Q: How does an antibody grip a surface where aromatic and aliphatic side chains lie among positive charges? The target here is a DNA-binding Xre family transcriptional regulator from Acetobacteroides, and the binder is an Fv.

Target: MIKLNIERMIRMRGHGNPLHYLQEQGFSYRACYIMLKGSVTLVKFNQLEHLCRLLHCTPNDLLEWTPKEETPEELSLPLAKLLRRGTYSPLVGAIQGIPPSKLDKALELLKKLGEEE

Starting design: VH: QVQLQQSGPGLVKPSQTLSLTCGISGDSSPDYYYEWNWLRQSPSRGLEWLGRTDPQLRGFNDYAVSMKSRITINPDTSRNQFSLQLNSVTPEDTAVYYCARIVEDIFPGESVIAVVWGRGTLVTVSS VL: QSVLTQPPSASGTPGQRVTISCSGSSSDSGTLQANWYQQVPGKPPKLLIYYNNKRPSGVSDRFSGSKSGTSASLAISGLQSEDEADYYCEAFDFKGGQDVFGGGTKLTVL

Predicted complex (target, then binder):
């Protein structure tokens, strides 16, 4: 299922209190509850554009996809780019799979990647 | 015109389950956020909100804290209906029960677009 | 859960202005967003005011709402005999997604 998840972008834009931020933008307590605690599964294109302007992002940054089942087939879909399940588990999972004897090499490769501009 | 039709028995014995159904007619799907609610009213407790369901998101329900252990609200979007089940009733659950549909724009410049109530169903809990 | 307190009764004579208060208790963030309902006996409640001061289409401008901190007020100007009804305030409690109603105020038009 695809749904709107704006809390992630609010936090990425440096707002540590998403409820307070949304209230400052004119949302009622109820609207804040729906957007932060509930799920928004219906949004108009002008509303989506409004949020993108507010948070300096694209529609892709505001959308989240959750598969019904996490099968290998489902996780291979292009929709998997919209998985937003809190921590970044694909990277963590990949690191956890590295044998201890190769961790120094893995760290060296990550440092080289971080030095690229 | 959107109308809500309530149905269900008006008399329920103590310890049994109160069951009501609310059907919604006269409208297409709204372009705004909407929710289906159950409420009740009695002389001793006044007007009480019991719970809501989001008919577009199956299984997303909020229930009043006082009712959480005994209440279930089930949407049936294929029939445009929703039900209330309240378990283990006592005479204190005697009330007029209302269903309601709220439609609103939750974005900036918010307005409540429509609030439509059912006519109410008196449910008496008595031996 | 938040508690909303209303006076149990209010009264006025035709043509007067009457106000009905609604006070939030507790741990809310210090701001109340109240809705107001009118209930005539034998009928379901009717929304008069939402989000403190907004009036739905079809509601007379004799009804107005305001807030101050954790308190809200409904004002009825030019009181008429048909205004005799019960009036409820309601607020949304963000914690737990709860809707809370006040105890209601019975308005008598003398």
């Amino acid at each position: 299922m695809i749904k709107l998840n704006i809390e992630r972008m609010i936090r990425m834009r440096g707002h540590g209190n998403p409820l307070h931020y949304l209230q400052e933008q004119g949302f009622s307590y109820r609207a804040c509850y729906i957007m932060l605690k509930g799920s928004v599964t219906l949004v108009k294109f002008n509303q989506l554009e409004h949020l993108c302007r507010l948070l300096h992002c694209t529609p892709n940054d505001l959308l989240e996809w959750t598969p019904k089942e996490e099968t290998p087939e489902e996780l291979s879909l292009p929709l998997a780019k919209l998985l937003r399940r809190g921590t970044y588990s694909p990277l963590v999972g990949a690191i956890q799979g590295i044998p201890p004897s190769k961790l120094d090499k893995a760290l060296e490769l990550l440092k080289k990647l971080g030095e690229e501009e | 015109q959107v109308q809500l039709q309530q149905s269900g028995p008006g008399l329920v014995k103590p310890s049994q389950t109160l069951s009501l159904t609310c059907g919604i007619s006269g409208d297409s799907s709204p372009d705004y956020y909407y929710e289906w609610n159950w409420l009740r009213q009695s002389p001793s407790r006044g007007l009480e909100w019991l719970g809501r369901t989001d008919p577009q998101l199956r299984g997303f329900n909020d229930y009043a804290v006082s009712m959480k252990s005994r209440i279930t609200i089930n949407p049936d979007t294929s029939r445009n209906q929703f039900s209330l089940q309240l378990n283990s009733v006592t005479p204190e659950d005697t009330a007029v029960y209302y269903c309601a549909r709220i439609v609103e724009d939750i974005f900036p410049g918010e307005s409540v677009i429509a609030v439509v109530w059912g006519r109410g169903t008196l449910v008496t809990v008595s031996s | 859960q938040s508690v909303l307190t209303q006076p149990p009764s209010a009264s006025g004579t035709p043509g007067q202005r009457v106000t009905i208060s609604c006070s939030g208790s507790s741990s809310d963030s210090g701001t109340l967003q109240a809705n107001w309902y009118q209930q005539v006996p034998g009928k379901p409640p009717k929304l008069l005011i939402y989000y403190n001061n907004k009036r739905p289409s079809g509601v007379s401008d004799r009804f107005s709402g305001s807030k101050s901190g954790t308190s809200a007020s409904l004002a009825i100007s030019g009181l008429q005999s048909e205004d005799e009804a019960d009036y409820y305030c309601e607020a949304f409690d963000f914690k737990g997604g709860q809707d809370v109603f006040g105890g209601g105020t019975k308005l008598t038009v003398l």

A: The starting design sets acidic side chains against the target's R30 and hydrophobic ones against its F27, Y29, Y33 and I34. All structures and binding effects discussed here are computed predictions, not measurements. Binder residues carry VH or VL and are numbered sequentially along each chain; unprefixed residues are the target's.

Q: What do VH D31L and VL F92Y together do to binding?

A: Predicted binding becomes weaker. VL F92, in CDR-L3, lies against Y29, R30 and Y33, while VH D31, in CDR-H1, only grazes L42 and K44. The variant cannot be placed reliably. The added hydroxyl may fit poorly, but either substitution could be responsible.

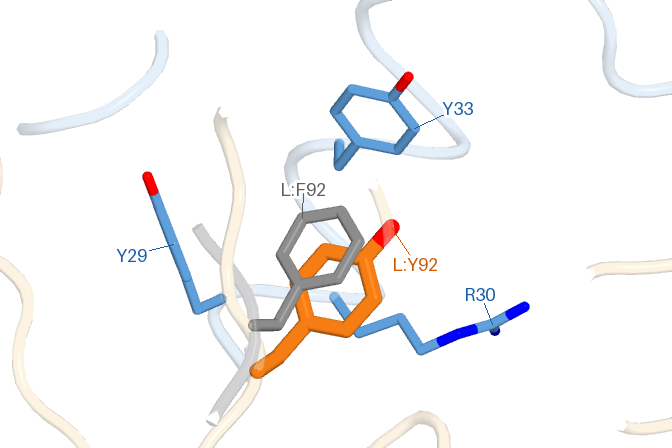
VL F92Y with Y29, R30 and Y33, showing the old side chain in gray, the new in orange and target residues in blue. Here and below, any dashes link polar atoms that lie close in one sampled model; the description keeps to bonds found in a majority of the models.

Q: Is VL T31V beneficial, detrimental or neutral?

A: Detrimental, by prediction. This CDR-L1 threonine brushes Y29, whereas valine, lacking the hydroxyl, keeps no steady contact. Hydrogen bonds from VH Y32 to K44 and VH D105 to Q47 also disappear, suggesting an indirect effect.

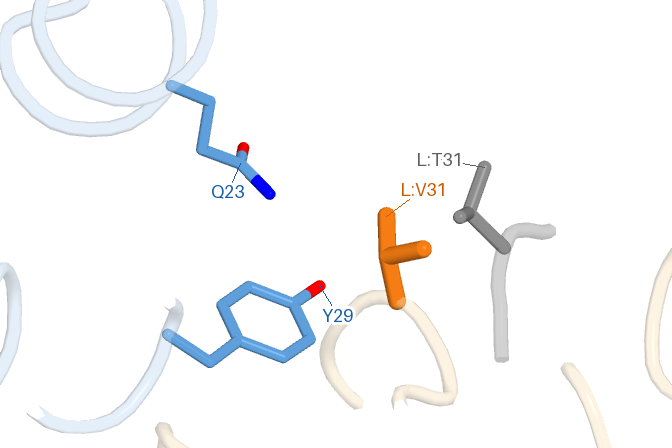
VL T31V near Q23 and Y29, with the old binder laid onto the new pose.

Q: Does VL F92Q strengthen or weaken the complex?

A: It is predicted to weaken it greatly, leaving no trustworthy pose. Flexible, polar glutamine probably cannot replace the flat, nonpolar ring against Y29, R30 and Y33.

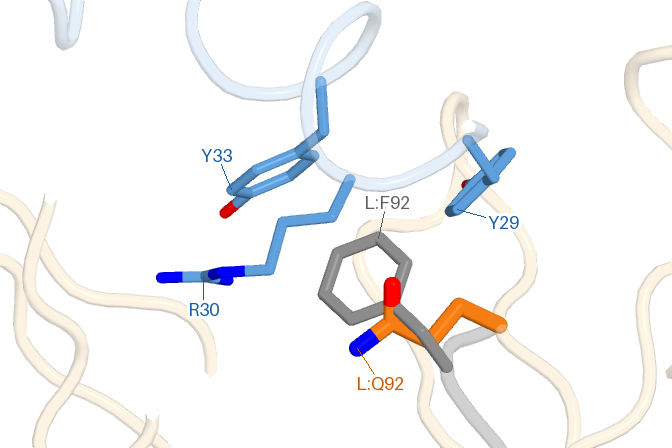
VL F92Q with Y29, R30 and Y33.

Q: Would VH E35W make the binder better?

A: Probably not; predicted binding looks unchanged. This CDR-H1 position trades its salt bridge with R30 for packing against I34. Other contacts rearrange, with VH E104 now resting against R30, so gains may offset losses.

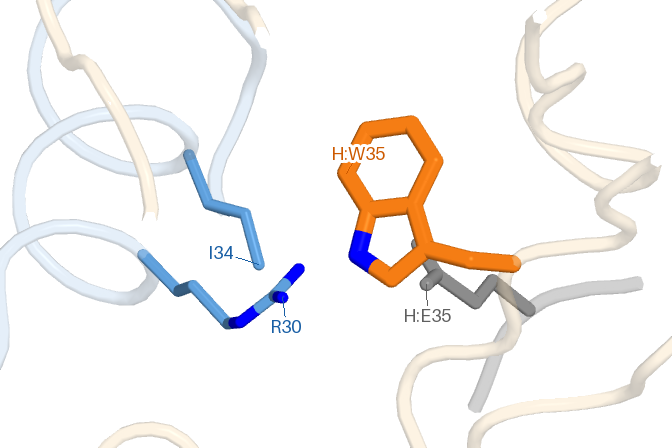
VH E35W with R30 and I34.

Q: What follows from VH L57I with VH D105A?

A: Binding is expected to weaken, and the pose becomes uncertain. VH L57, in CDR-H2, rests on S39, and VH D105, in CDR-H3, hydrogen-bonds to Q47. Alanine cannot make that side-chain bond, and isoleucine branches closer to the backbone; either could matter.

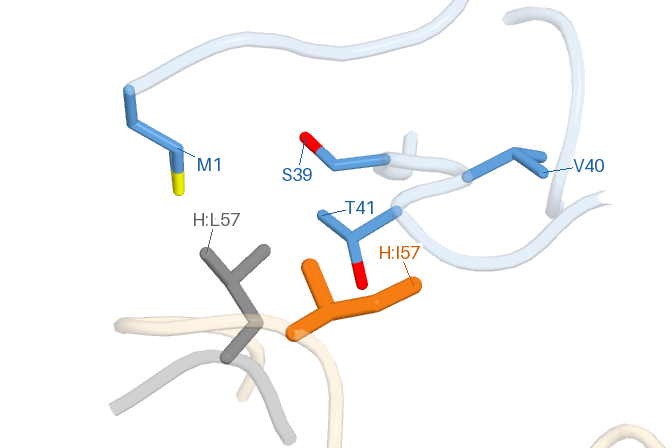
VH L57I near S39, V40 and T41, with the variant laid onto the earlier pose.

Q: Which label fits VH E35D?

A: Beneficial, by prediction, so this becomes the working design. Aspartate keeps the salt bridge with R30. Being one methylene shorter, it may hold the charge with less lost flexibility, though the contacts alone do not explain the gain.

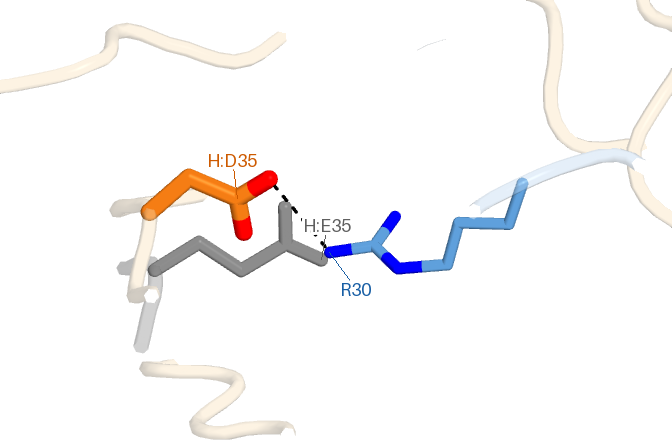
VH E35D with R30.

Q: Do VH Y32K and VH I106T strengthen or weaken the complex?

A: They weaken the modelled complex greatly, and the pose shifts. VH I106, in CDR-H3, covers A31, I34 and M35; threonine instead hydrogen-bonds to Q47. VH Y32, in CDR-H1, leans on K44, which lysine hardly reaches. Lost hydrophobic cover and charge repulsion are both plausible causes.

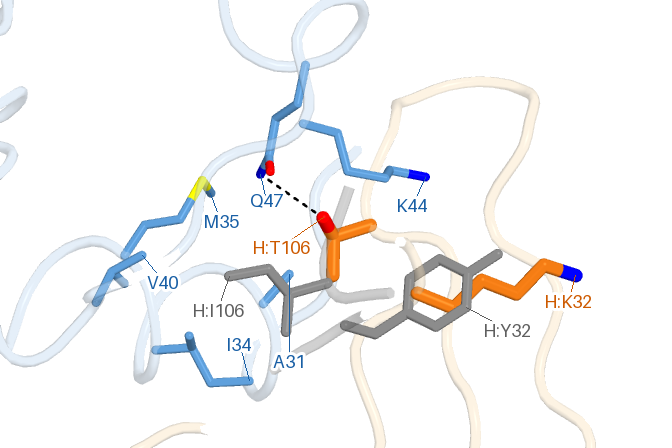
VH I106T and VH Y32K with A31, I34, M35, K44 and Q47.

Q: Would VH F107T with VL Q33W be an improvement?

A: Probably not; the prediction is far worse. VH F107, in CDR-H3, nestles among F27, M35, V43, Q47 and L51, while threonine merely grazes H50. In CDR-L1, tryptophan extends glutamine's packing on S28 and Y29 to L19, Q23 and C32. The pose shifts, and the broader VL contact apparently cannot compensate.

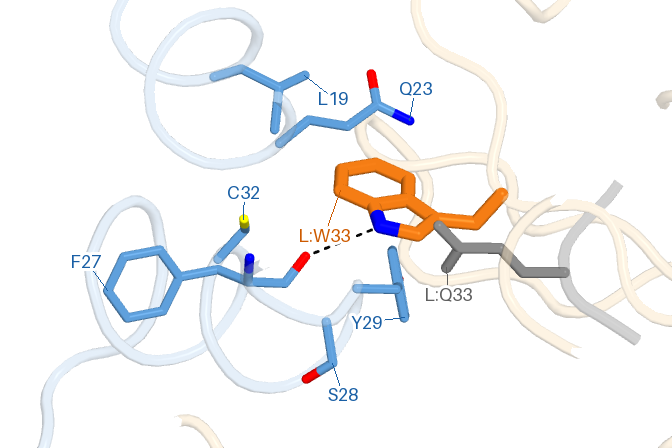
VL Q33W with L19, Q23, F27, S28, Y29 and C32.

Q: What consequence does VH A114S have?

A: Essentially none is predicted. Neither side chain at this CDR-H3 position contacts the target steadily, and the working design keeps alanine.

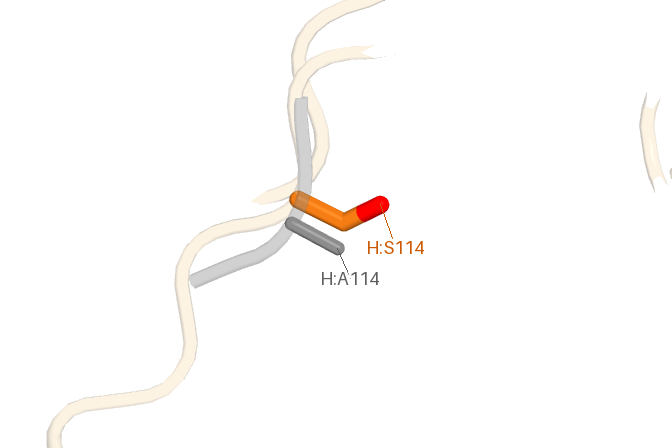
VH A114S, with no target residue close enough to draw.

Q: How would you label VH D35E with VH F107E?

A: Strongly detrimental, by prediction. VH E35 still pairs with R30, but undoes the earlier improvement. VH E107 leaves the largely hydrophobic patch and just skims N46 and H50 in a shifted pose. Burying a carboxylate there is probably costly, though its share is not isolated.

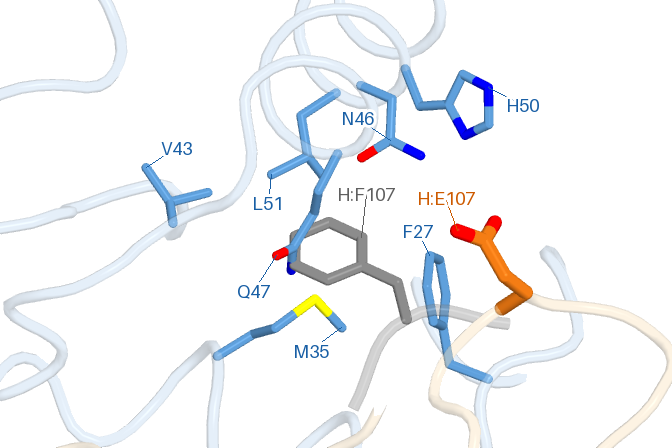
VH F107E with F27, M35, V43, N46, Q47, H50 and L51.

Q: Do VH L57N and VL D28N tighten or loosen the complex?

A: They are predicted to tighten it, and both join the working design. VH N57 stays against S39 and adds a hydrogen bond, as suits an amide beside serine. In CDR-L1, VL D28N removes a charge and loses steady packing on Y29. VH Q56 also loses its hydrogen bond to T41. The S39 bond may help, but credit belongs to the pair.

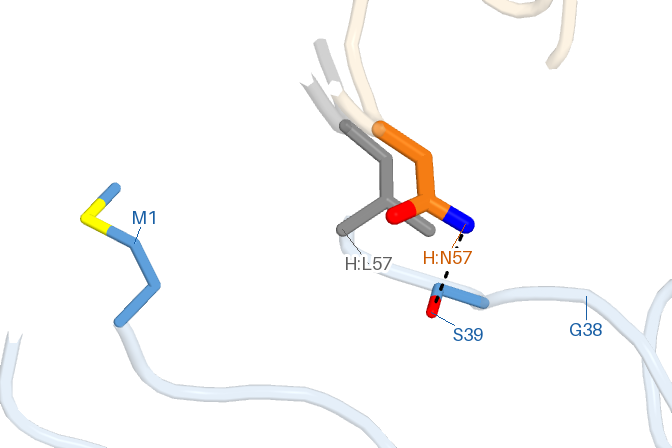
VH L57N with M1, G38 and S39.

Q: Would VL S29R make the binder better?

A: Probably not; computed binding is about the same, so serine stays. This CDR-L1 residue now only brushes Y29, and the longer arginine adds just a glancing contact with N17.

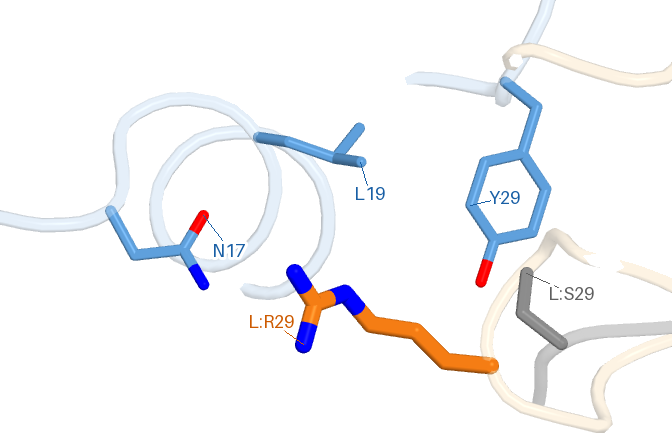
VL S29R with N17, L19 and Y29.

Q: What does VH Q56N do to binding?

A: Predicted binding hardly changes, and glutamine stays. Both amides sit at the interface's edge in CDR-H2, grazing T41, with asparagine also grazing M1. A salt bridge from VH D105 to K44 disappears without evident cost.

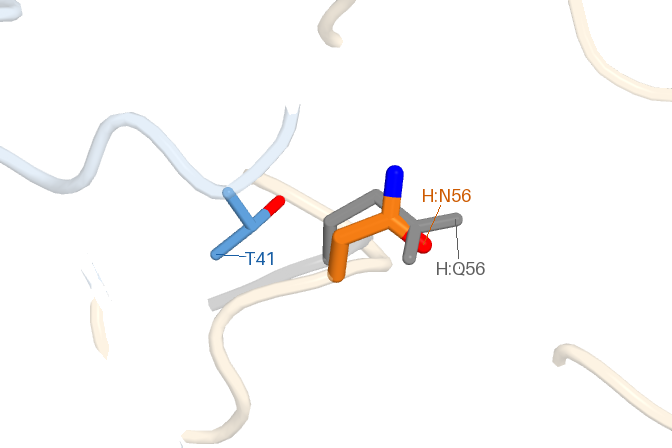
VH Q56N with T41.

Q: Is VL S29N beneficial, detrimental or neutral?

A: Neutral in the prediction, and not kept. Asparagine, like serine and arginine, scarcely meets Y29, which suggests a tolerant position.

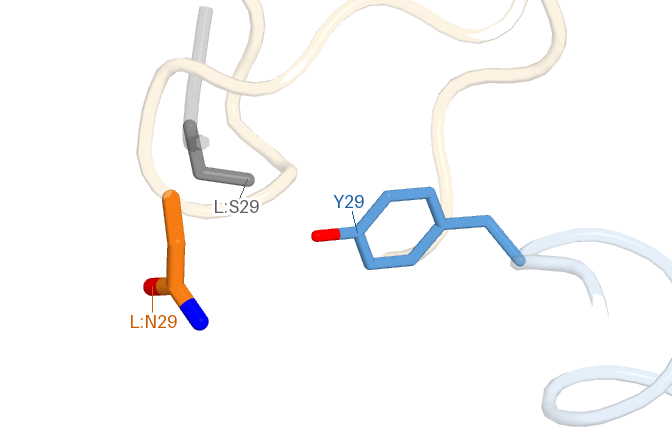
VL S29N with Y29.

Q: Do VH D105E and VL F94Y strengthen or weaken the complex?

A: They are expected to strengthen it, and both enter the working design. VH E105 retains the salt bridge to K44 and hydrogen bond to Q47. In CDR-L3, VL Y94 keeps L19, C32, Y33 and K37 while exchanging L36 for Y29. Longer acidic reach or better ring placement could explain the gain; their effects are not separated.

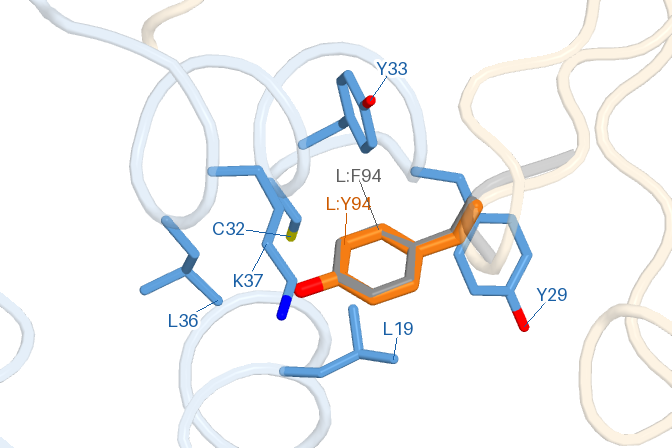
VL F94Y with L19, Y29, C32, Y33, L36 and K37.

Q: Would VH Y33W with VH P108Y improve the binder?

A: Probably not; predicted binding is worse. In CDR-H1, tryptophan spreads beyond I34 to M35, V40 and Q47 and hydrogen-bonds to the L42 backbone. In CDR-H3, however, tyrosine trades proline's contacts with G26 and F27 for H50. VH F107 loses F27 too, and VH E110 its salt bridge with K44. The larger rings may displace that loop.

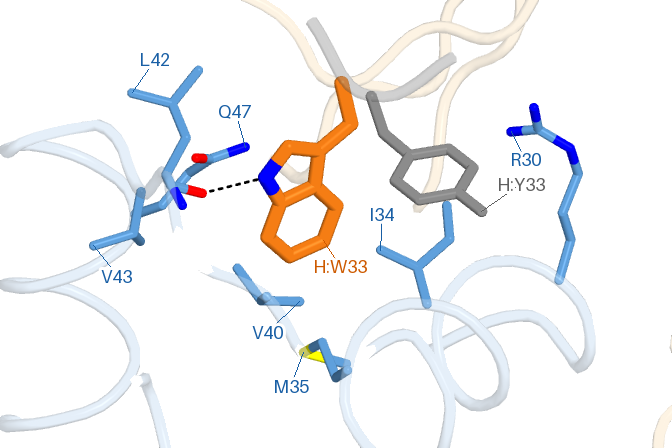
VH Y33W with I34, M35, V40, L42 and Q47.

Q: What consequence does VH Y32W have?

A: Modelled binding becomes weaker. Tyrosine here lightly touches L42 and K44, while tryptophan finds no steady partner. VH F60 loses Y33 and K37, and VH F107 loses V43, so the extra bulk may disturb packing elsewhere.

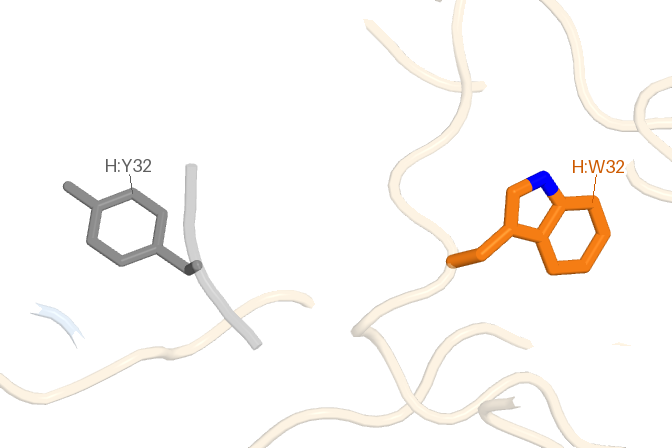
VH Y32W, with the old binder laid onto the new pose and no target residue close enough to draw.

Q: Which design is best overall?

A: The one carrying VH E35D, VH L57N, VH D105E, VL D28N and VL F94Y. It is predicted to bind far better than the start, with a confidently modelled interface.

Final design: VH: QVQLQQSGPGLVKPSQTLSLTCGISGDSSPDYYYDWNWLRQSPSRGLEWLGRTDPQNRGFNDYAVSMKSRITINPDTSRNQFSLQLNSVTPEDTAVYYCARIVEEIFPGESVIAVVWGRGTLVTVSS VL: QSVLTQPPSASGTPGQRVTISCSGSSSNSGTLQANWYQQVPGKPPKLLIYYNNKRPSGVSDRFSGSKSGTSASLAISGLQSEDEADYYCEAFDYKGGQDVFGGGTKLTVL

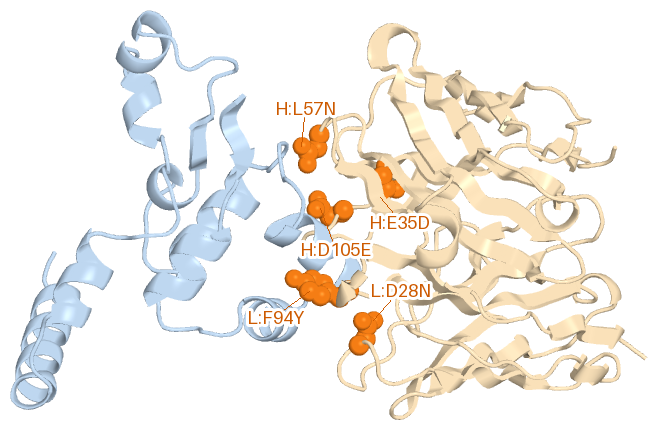
The final complex, with the target pale blue, the binder pale orange and side chains that differ from the start as orange spheres.

Q: What does this target want from a binder?

A: The predictions favor hydrophobic packing bordered by matched polar groups. Aliphatic VH I106 covers A31 and I34, aromatic VH F107 meets F27, V43 and L51, and VH P108 rests on G26 and F27. The rings of VL F92 and VL Y94 engage Y29 and Y33. Acids answer the positive charges, VH D35 and VH E104 at R30, and VH E105 and VH E110 at K44, while VH N57 offers S39 an amide.

They disfavor glutamine at VL 92, valine at VL 31 and tryptophan at VH 32. Polar replacements at VH 106 and VH 107 also look risky, though that evidence comes from paired substitutions. Avoid adding bulk merely to gain contacts, since a larger side chain can touch more of the target without improving predicted binding.